# Mutating a nanobody against ribosomal protein uS8

The surface this nanobody covers on small ribosomal subunit protein uS8 is a patch of strands and the loops beside them. The strands offer isoleucine, leucine and valine side chains, while glutamines, asparagines and a lysine form a polar border.

Target sequence: MKLLSQMFTTLRNGQLARKQIVLVPYSNFCWNILNVLLVHGYIQGIQKNNQTILIILKYIDGGPAIHELKQVSRSSQRVYKPWNRLNLYQQGLGIVLVSTSKGILPSAKAFEYKIGGEVLCQVF

Starting nanobody: DVQLVESGGGLVQPGGSLRLSCAASESITRYLYMAWYRQGPGEQRELVAVISRLDSTDYADSVKGRFTISRDNAKNMVYLLMSNLRPEDTAVYYCNRDNRDPWGQGTQVTVSS

Predicted structure:
């Protein structure tokens, strides 16, 4: 969870500073989350280099593609939900990411596949 | 195919400074980013600094505050100003676009202990 919160801080600060590229330390967990952000159009690209992930930030109409990153599950209080409780996250803006046995998925897909897991964050 | 020629390396004492240069055989403005990498003895190549086409920069934690990447698009040059050098900065330094072939021969930086 430490690297995840550090990555979110780097993404927020990079967007506020209008950076095109930011670097975060590599972890498989962060890499998988970034892939989901990439597929959903919140970042432009990612590349890993042994110990580092290079993230290409995305801007739409002069503003950041990521408006807010809200961490849900934290080291001090983990948040796990069965699949049938994941529809509660479908009424908010953007997407909610869930760590499941099938990988990192948006809550809508986890609900569709009937798979519960740890609710990581909300991105809009 | 682009050719990349690194230069400016050498032997320095701890706390010293060096400025590395990278000459590209084609326009660097066509690439989304240029970057500096380094490879110590028996280690894998490590990305240390990146500069985007719009001059946005970032650095690995190990070199933040000590290294500065810059470029000159008219000359197709990328630079790395290294200050407050430490023995652990000893490596062959390479520049590249997109972490892909071909690579230059690199330039050796040695910081004496």
């Amino acid at each position: 969870m430490k690297l995840l919160s550090q990555m979110f801080t780097t993404l927020r600060n990079g967007q506020l500073a209008r950076k095109q590229i930011v670097l975060v330390p590599y972890s498989n967990f962060c890499w998988n989350i970034l892939n989901v952000l990439l597929v959903h159009g919140y970042i432009q690209g990612i590349q890993k280099n042994n110990q580092t992930i290079l993230i290409i930030l995305k801007y739409i109409d002069g503003g950041p593609a990521i408006h807010e990153l809200k961490q849900v599950s934290r080291s001090s209080q983990r948040v796990y939900k069965p699949w049938n409780r994941l529809n509660l996250y479908q009424q908010g803006l953007g997407i909610v990411l869930v760590s499941t046995s099938k990988g990192i998925l948006p809550s809508a897909k986890a609900f569709e596949y009937k798979i519960g897991g740890e609710v990581l964050c909300q991105v809009f | 195919d682009v050719q990349l020629v690194e230069s400016g390396g050498g032997l320095v004492q701890p706390g010293g400074s060096l400025r590395l240069s990278c000459a590209a055989s084609e326009s660097i403005t066509r690439y989304l980013y240029m970057a500096w990498y380094r490879q110590g003895p028996g280690e894998q190549r490590e990305l240390v600094a990146v500069i985007s086409r719009l001059d946005s920069t970032d650095y690995a934690d190990s070199v933040k505050g000590r290294f500065t990447i810059s470029r000159d698009n008219a000359k197709n040059m990328v630079y790395l100003l290294m200050s407050n050098l430490r023995p652990e900065d000893t490596a062959v330094y390479y520049c590249n676009r997109d972490n892909r072939d071909p690579w230059g021969q690199g330039t050796q930086v040695t910081v004496s202990s």

All structures and outcomes here come from a predictive model, so real binding may differ. Residues are numbered sequentially along each chain, without an antibody numbering scheme.

At the start, the binder's CDR1 residues Leu32 and Tyr33 rest on the target's strands, and CDR2 runs along target residues Lys19 to Leu23. The framework joins in: Tyr37, Gln44, Arg45 and Leu47 meet the target around Asn49 and Asn50. Each variant is made from, and compared with, the best design so far, called the parent. Mutations always refer to the binder.

## Ser56Arg/Asp98Glu

Ser56Arg/Asp98Glu is predicted to bind far worse. The parent's Ser56 lies against target Gln20 and hydrogen-bonds to its backbone, while Asp98 only grazes target Gln47. Arginine may be too long for the serine's niche, but the variant has no reliable pose to check.

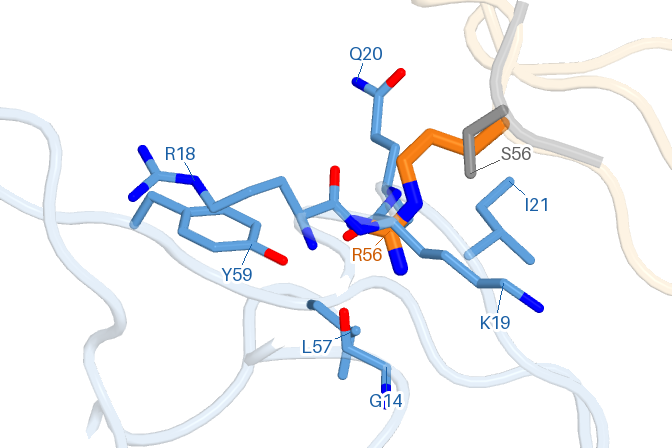
Ser56Arg on the parent's pose near target Lys19 and Gln20, with the old side chain gray, the new one orange and target residues blue. Each close-up shows one of several predicted models, with close polar atoms joined by dashes; the text goes by what most predictions agree on, which may be fewer bonds.

## Leu32Glu/Ser56Asn/Asp58Asn

The calculation strongly disfavors Leu32Glu/Ser56Asn/Asp58Asn and cannot settle on a pose. Glutamate puts a charge where leucine packed on target Ile56, asparagine enlarges the binder's Ser56, and neutralizing Asp58 gives up its salt bridge to target Lys19. Any of these could be costly.

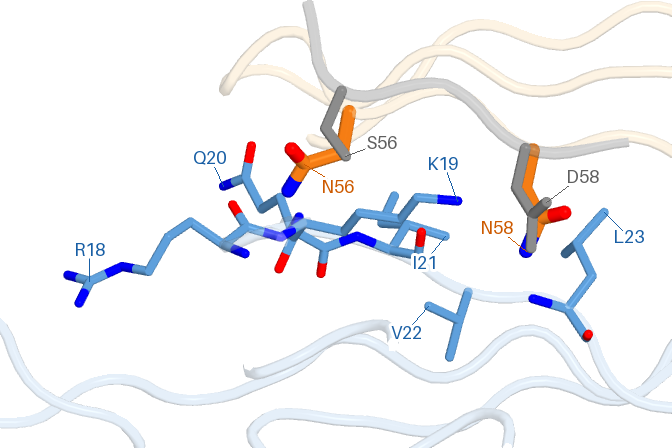
Asp58Asn and Ser56Asn overlaid on the parent's pose, beside target Lys19 to Leu23.

## Tyr33Glu/Leu54Ser/Asp58His

Tyr33Glu/Leu54Ser/Asp58His ranks far worse, with its placement uncertain. Tyr33 normally covers the target's Ile21 and Leu54 and hydrogen-bonds to its Gln47, and glutamate is a poor match for that greasy pair. The variant also trims the binder's Leu54, which leaned on target Gln20, and removes Asp58's negative charge.

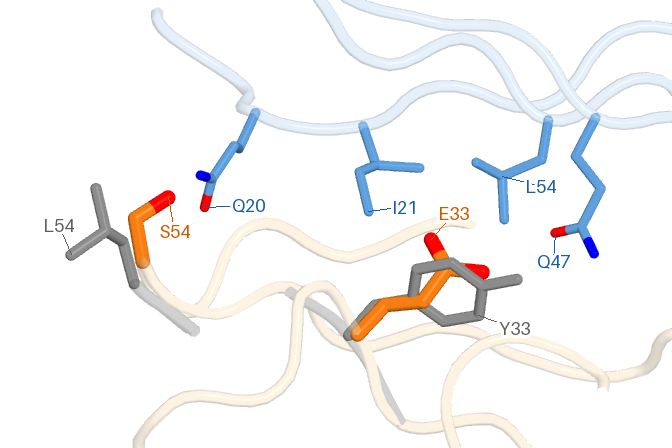
Tyr33Glu and Leu54Ser on the parent's pose, with target Gln20, Ile21, Gln47 and Leu54.

## Leu32Phe/Ser52Ala

Leu32Phe/Ser52Ala is predicted to bind better and becomes the parent. Where leucine reached only target Ile56, the broader phenylalanine also covers Ile21. Ala52 trades serine's hydrogen bond to target Gln20 for packing on that same Ile21, and the binder's Leu54 loses its grip on Gln20. The extra hydrophobic cover appears to outweigh the lost polar contacts.

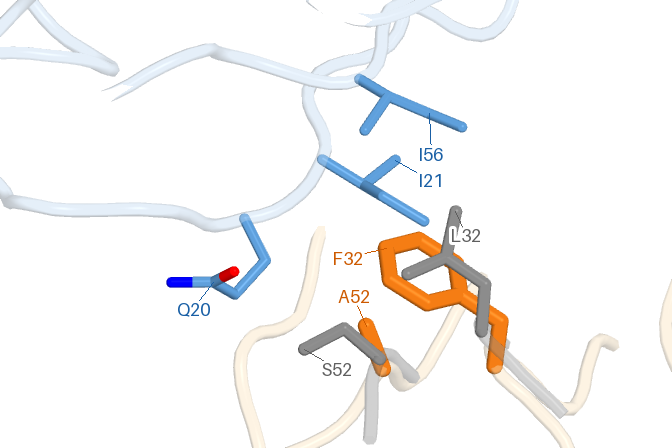
Ser52Ala and Leu32Phe beside target Gln20, Ile21 and Ile56.

## Leu54Met/Ser56Arg

By the model, Leu54Met/Ser56Arg is much less likely to bind. No dependable pose emerges. The binder's Leu54 hardly reaches target Gln20 in this parent, so suspicion falls more on arginine displacing Ser56 from the Gln20 backbone.

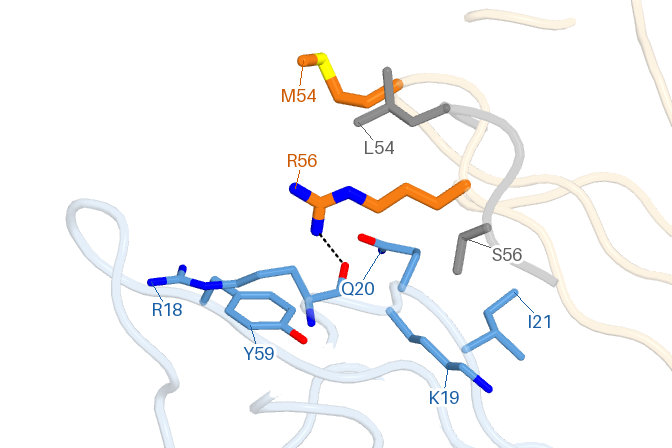
Ser56Arg and Leu54Met near target Arg18 to Ile21.

## Val50Ile/Leu54Trp

Val50Ile/Leu54Trp ranks far below the parent, and its pose is unresolved. Val50 sits against target Ile21 and Leu23, where even one more carbon might crowd the fit. The bulky tryptophan near target Gln20 is an equally plausible cause.

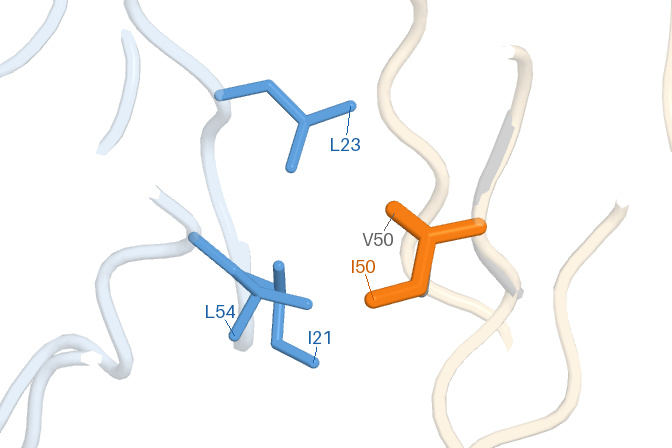
Val50Ile placed on the parent's pose, among target Ile21, Leu23 and Leu54.

## Phe32Ile/Ala52Ser

Phe32Ile/Ala52Ser is predicted to bind worse. Ile32 makes no lasting contact, whereas phenylalanine spanned target Ile21 and Ile56. Ser52 leaves Ile21 and recovers its hydrogen bond to target Gln20, and the binder's Leu54 and Ser56 gain packing on target Gln20 and Lys19, respectively. These gains at the border apparently fail to repay the lost hydrophobic contact.

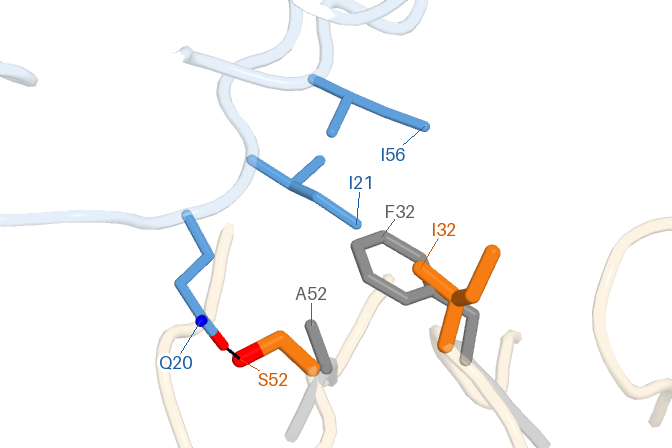
Ala52Ser and Phe32Ile with target Gln20, Ile21 and Ile56.

## Val50Pro/Ala52Val/Tyr59Gly

Val50Pro/Ala52Val/Tyr59Gly is heavily disfavored by the calculation, which finds no convincing pose. Val50 and Ala52 both pack on target Ile21; proline could distort the binder's backbone there, and valine needs more room than alanine. Tyr59 only brushes target Leu23, though glycine could loosen CDR2.

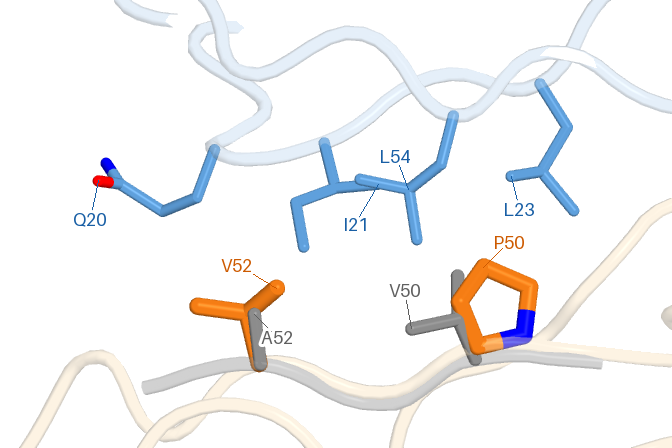
Val50Pro and Ala52Val on the parent's pose, facing target Gln20, Ile21 and Leu23.

## Ser56Tyr/Thr57Ile

With Ser56Tyr/Thr57Ile, predicted binding is far worse and the pose is uncertain. Thr57 just skims target Lys19 and Ile21. Tyrosine keeps a hydroxyl at position 56, but probably holds it too far out to repeat serine's bond to the target's Gln20 backbone.

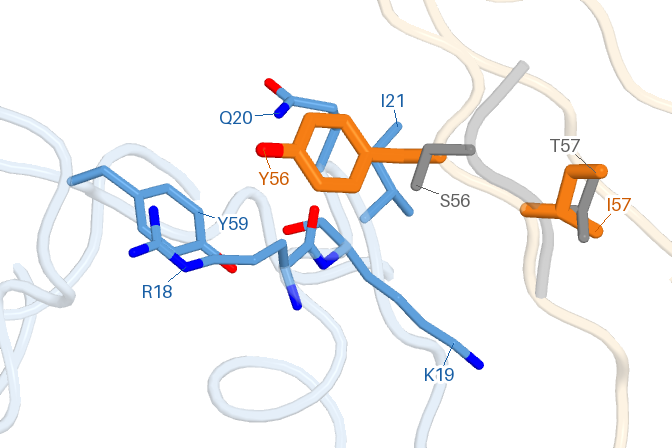
Ser56Tyr and Thr57Ile overlaid on the parent's pose, near target Arg18 to Ile21.

## Met34Trp/Asp55Gly

The calculation favors Met34Trp/Asp55Gly, making it the new parent. Position 34 has no steady target contact before or after, and Gly55 comes only faintly into touch with target Gln20. Their neighbors change more: the binder's Leu54 regains its packing and backbone hydrogen bond to Gln20, and Ala52 adds packing there as Ser56 gives it up. Glycine may let the loop settle differently, though tryptophan could also act indirectly.

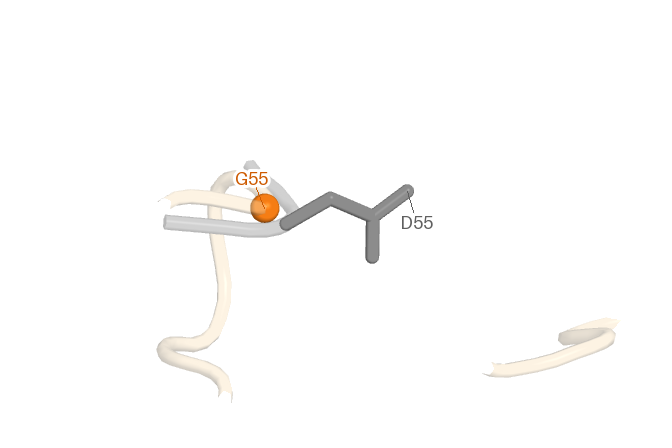
Asp55Gly, with no target residue near enough to draw.

## Arg53Asn/Asn99Gly/Asp101Gly

Arg53Asn/Asn99Gly/Asp101Gly ranks better and is carried forward. Arginine merely grazed target Gln20, while the shorter Asn53 hydrogen-bonds to it, amide to amide. Ser56 packs on Gln20 again, and Arg45 gains a backbone hydrogen bond to target Asn50. In CDR3, Gly99 loses asparagine's bond to target Asn49, and position 101 stays out of steady contact. The credit cannot be divided among the mutations.

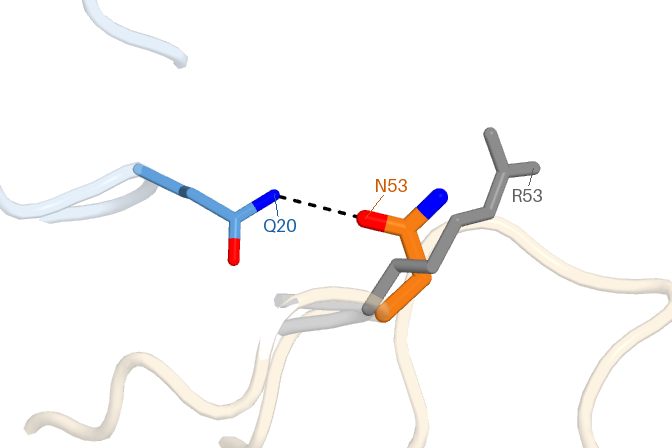
Arg53Asn next to target Gln20.

## Phe32Leu/Tyr33Phe/Ser56Gly

Phe32Leu/Tyr33Phe/Ser56Gly is predicted to bind far worse. Leu32 keeps target Ile56 but misses Ile21. Phe33 still covers target Ile21 and Leu54 but, lacking the hydroxyl, lets go of Gln47. Gly56 loses serine's hold on target Lys19 and Gln20. The Asp58 salt bridge and the hydrogen bonds from Arg45 and Asn53 vanish too, and a new backbone bond between Asp98 and target Gln47 seems little compensation.

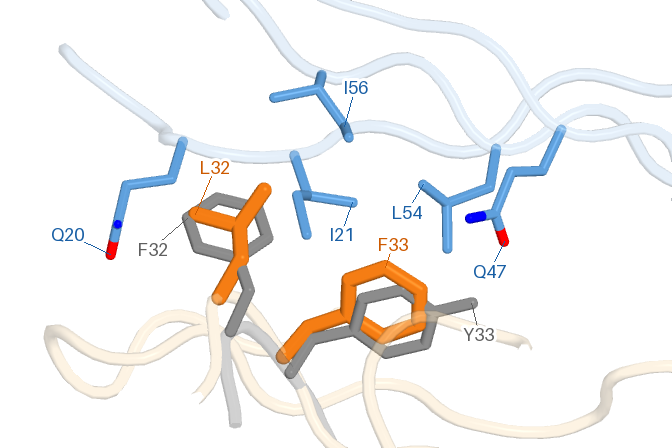
Tyr33Phe and Phe32Leu against target Ile21, Gln47, Leu54 and Ile56.

## Leu54Val/Gly55Arg/Asp98Glu

The model rates Leu54Val/Gly55Arg/Asp98Glu much less likely to bind. Val54 loses leucine's packing and backbone bond to target Gln20, and Arg55 finds no steady partner. Glu98 grazes target Gln47 just as aspartate did, while Tyr33 stops packing on it. The CDR2 turn may need leucine's reach, glycine's flexibility or both.

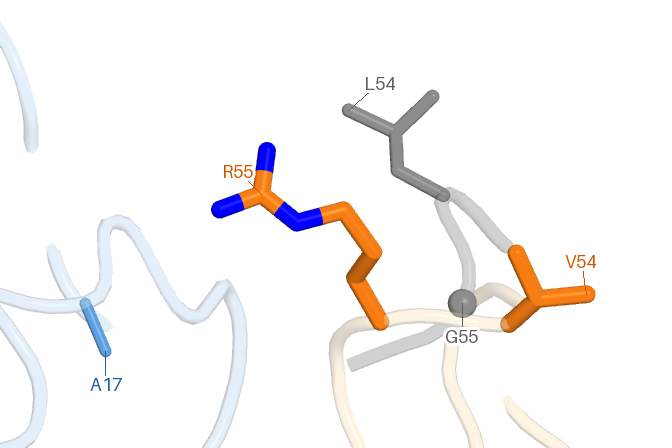
Leu54Val and Gly55Arg near target Ala17, with the parent laid onto the variant's pose.

## Phe32Leu/Asn53Phe/Tyr59Gly

Phe32Leu/Asn53Phe/Tyr59Gly ranks much worse. Leucine again falls short of target Ile21, and Phe53 cannot reproduce asparagine's hydrogen bond to target Gln20, on which Ser56 also stops packing. Position 59 remains marginal to target Leu23. The hydrophobic patch and its border both seem to suffer.

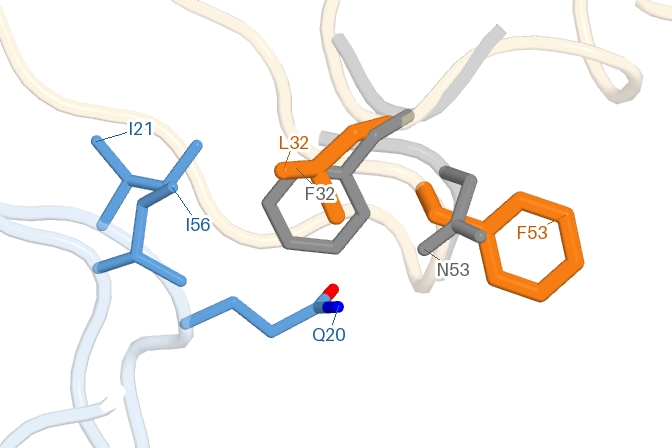
Phe32Leu and Asn53Phe beside target Gln20, Ile21 and Ile56.

## Tyr33Ala/Leu54Gln/Asp58Trp

Tyr33Ala/Leu54Gln/Asp58Trp is strongly disfavored by the calculation and has no trustworthy pose. Alanine removes the ring over target Ile21, and glutamine replaces the leucine on target Gln20. Tryptophan can neither pair with target Lys19 as Asp58 does nor easily mimic its hydrogen bond to the target's Leu23 backbone.

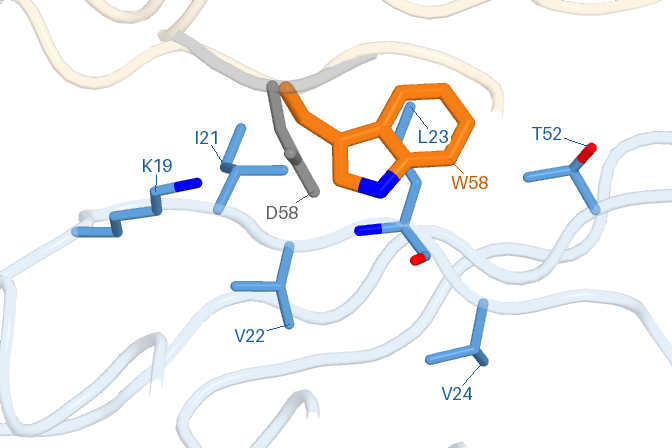
Asp58Trp on the parent's pose, near target Lys19, Val22 and Leu23.

## Ala52Leu/Thr57His/Asp58Tyr

Predicted binding is far worse for Ala52Leu/Thr57His/Asp58Tyr, which the model cannot place reliably. Leucine may overfill alanine's space against target Gln20 and Ile21, and tyrosine forfeits the charge pairing with target Lys19. Thr57 had little contact to lose.

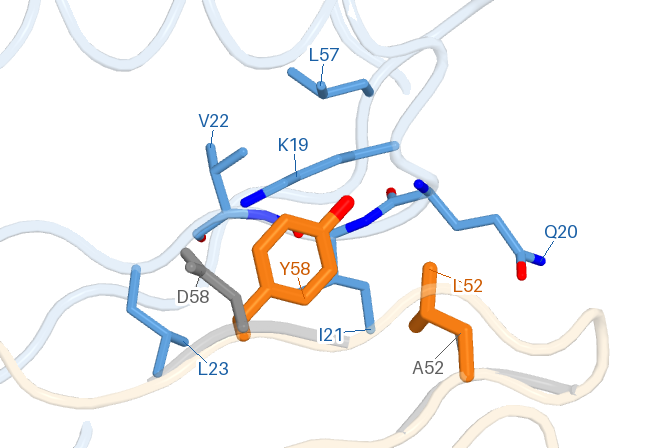
Asp58Tyr and Ala52Leu overlaid on the parent's pose, along target Lys19 to Leu23.

## Phe32Pro/Asn53Arg/Leu54Ser

Phe32Pro/Asn53Arg/Leu54Ser ranks far worse, without a clear pose. Proline takes the aromatic ring off target Ile21 and Ile56, while the other mutations replace side chains that hold target Gln20. Earlier parents tolerated Arg53, so it is unlikely to be the whole explanation.

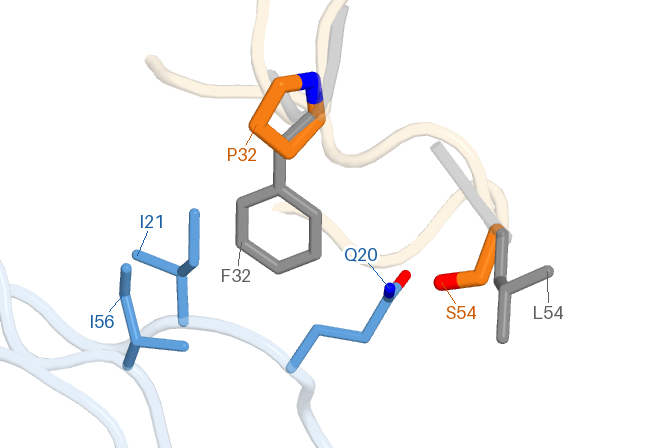
Phe32Pro and Leu54Ser on the parent's pose, with target Gln20, Ile21 and Ile56.

## Tyr33Leu/Ala52Ser

Tyr33Leu/Ala52Ser is far less likely to bind, by the model, and its pose is undetermined. Leucine is hydrophobic but lacks tyrosine's broad ring and its hydroxyl for target Gln47. Serine adds polarity beside target Ile21, but earlier designs docked with Ser52, which makes Leu33 the likelier cause.

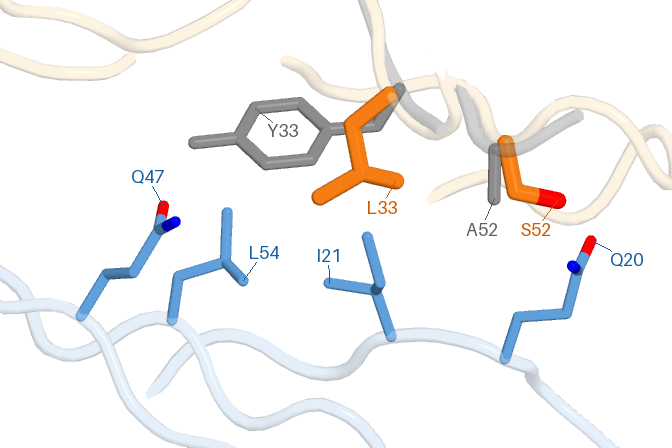
Tyr33Leu and Ala52Ser placed on the parent's pose, near target Gln20, Ile21, Gln47 and Leu54.

## What the target wants

The best design carries Leu32Phe/Met34Trp/Ser52Ala/Arg53Asn/Asp55Gly/Asn99Gly/Asp101Gly. It is predicted to bind far better than the start, with a confidently modelled interface.

Final nanobody: DVQLVESGGGLVQPGGSLRLSCAASESITRYFYWAWYRQGPGEQRELVAVIANLGSTDYADSVKGRFTISRDNAKNMVYLLMSNLRPEDTAVYYCNRDGRGPWGQGTQVTVSS

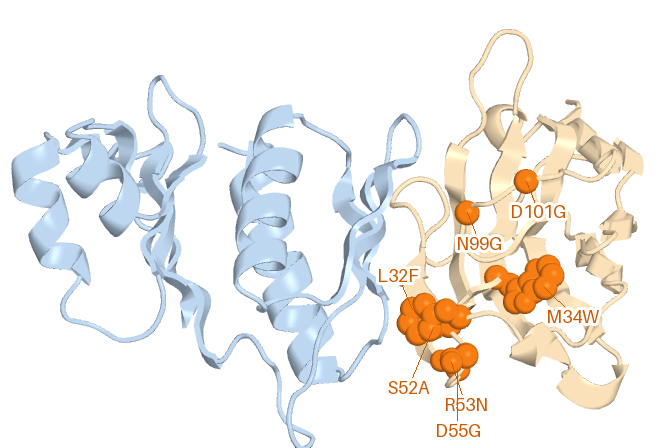
The final complex, with the target pale blue, the binder pale orange and side chains changed from the start as orange spheres.

Because mutations always came in groups, each preference is an inference. The predictions favor hydrophobic cover centered on target Ile21: phenylalanine at binder position 32, reaching target Ile56; tyrosine at 33, its hydroxyl bonded to target Gln47; and compact valine and alanine at 50 and 52.

Along target Lys19 to Leu23, they favor a close-fitting CDR2. The binder's Asn53, Leu54 and Ser56 hydrogen-bond to target Gln20, with glycine at 55 in the turn, and Asp58 pairs with target Lys19 while bonding to the Leu23 backbone. The framework contacts around target Asn49 and Asn50 persist but were never tested by mutation, and CDR3 contributes little directly.

The predictions argue against shrinking the aromatics at 32 and 33, adding bulk at 50 or 52, replacing Leu54 or Ser56 in the binder, and removing the negative charge at 58.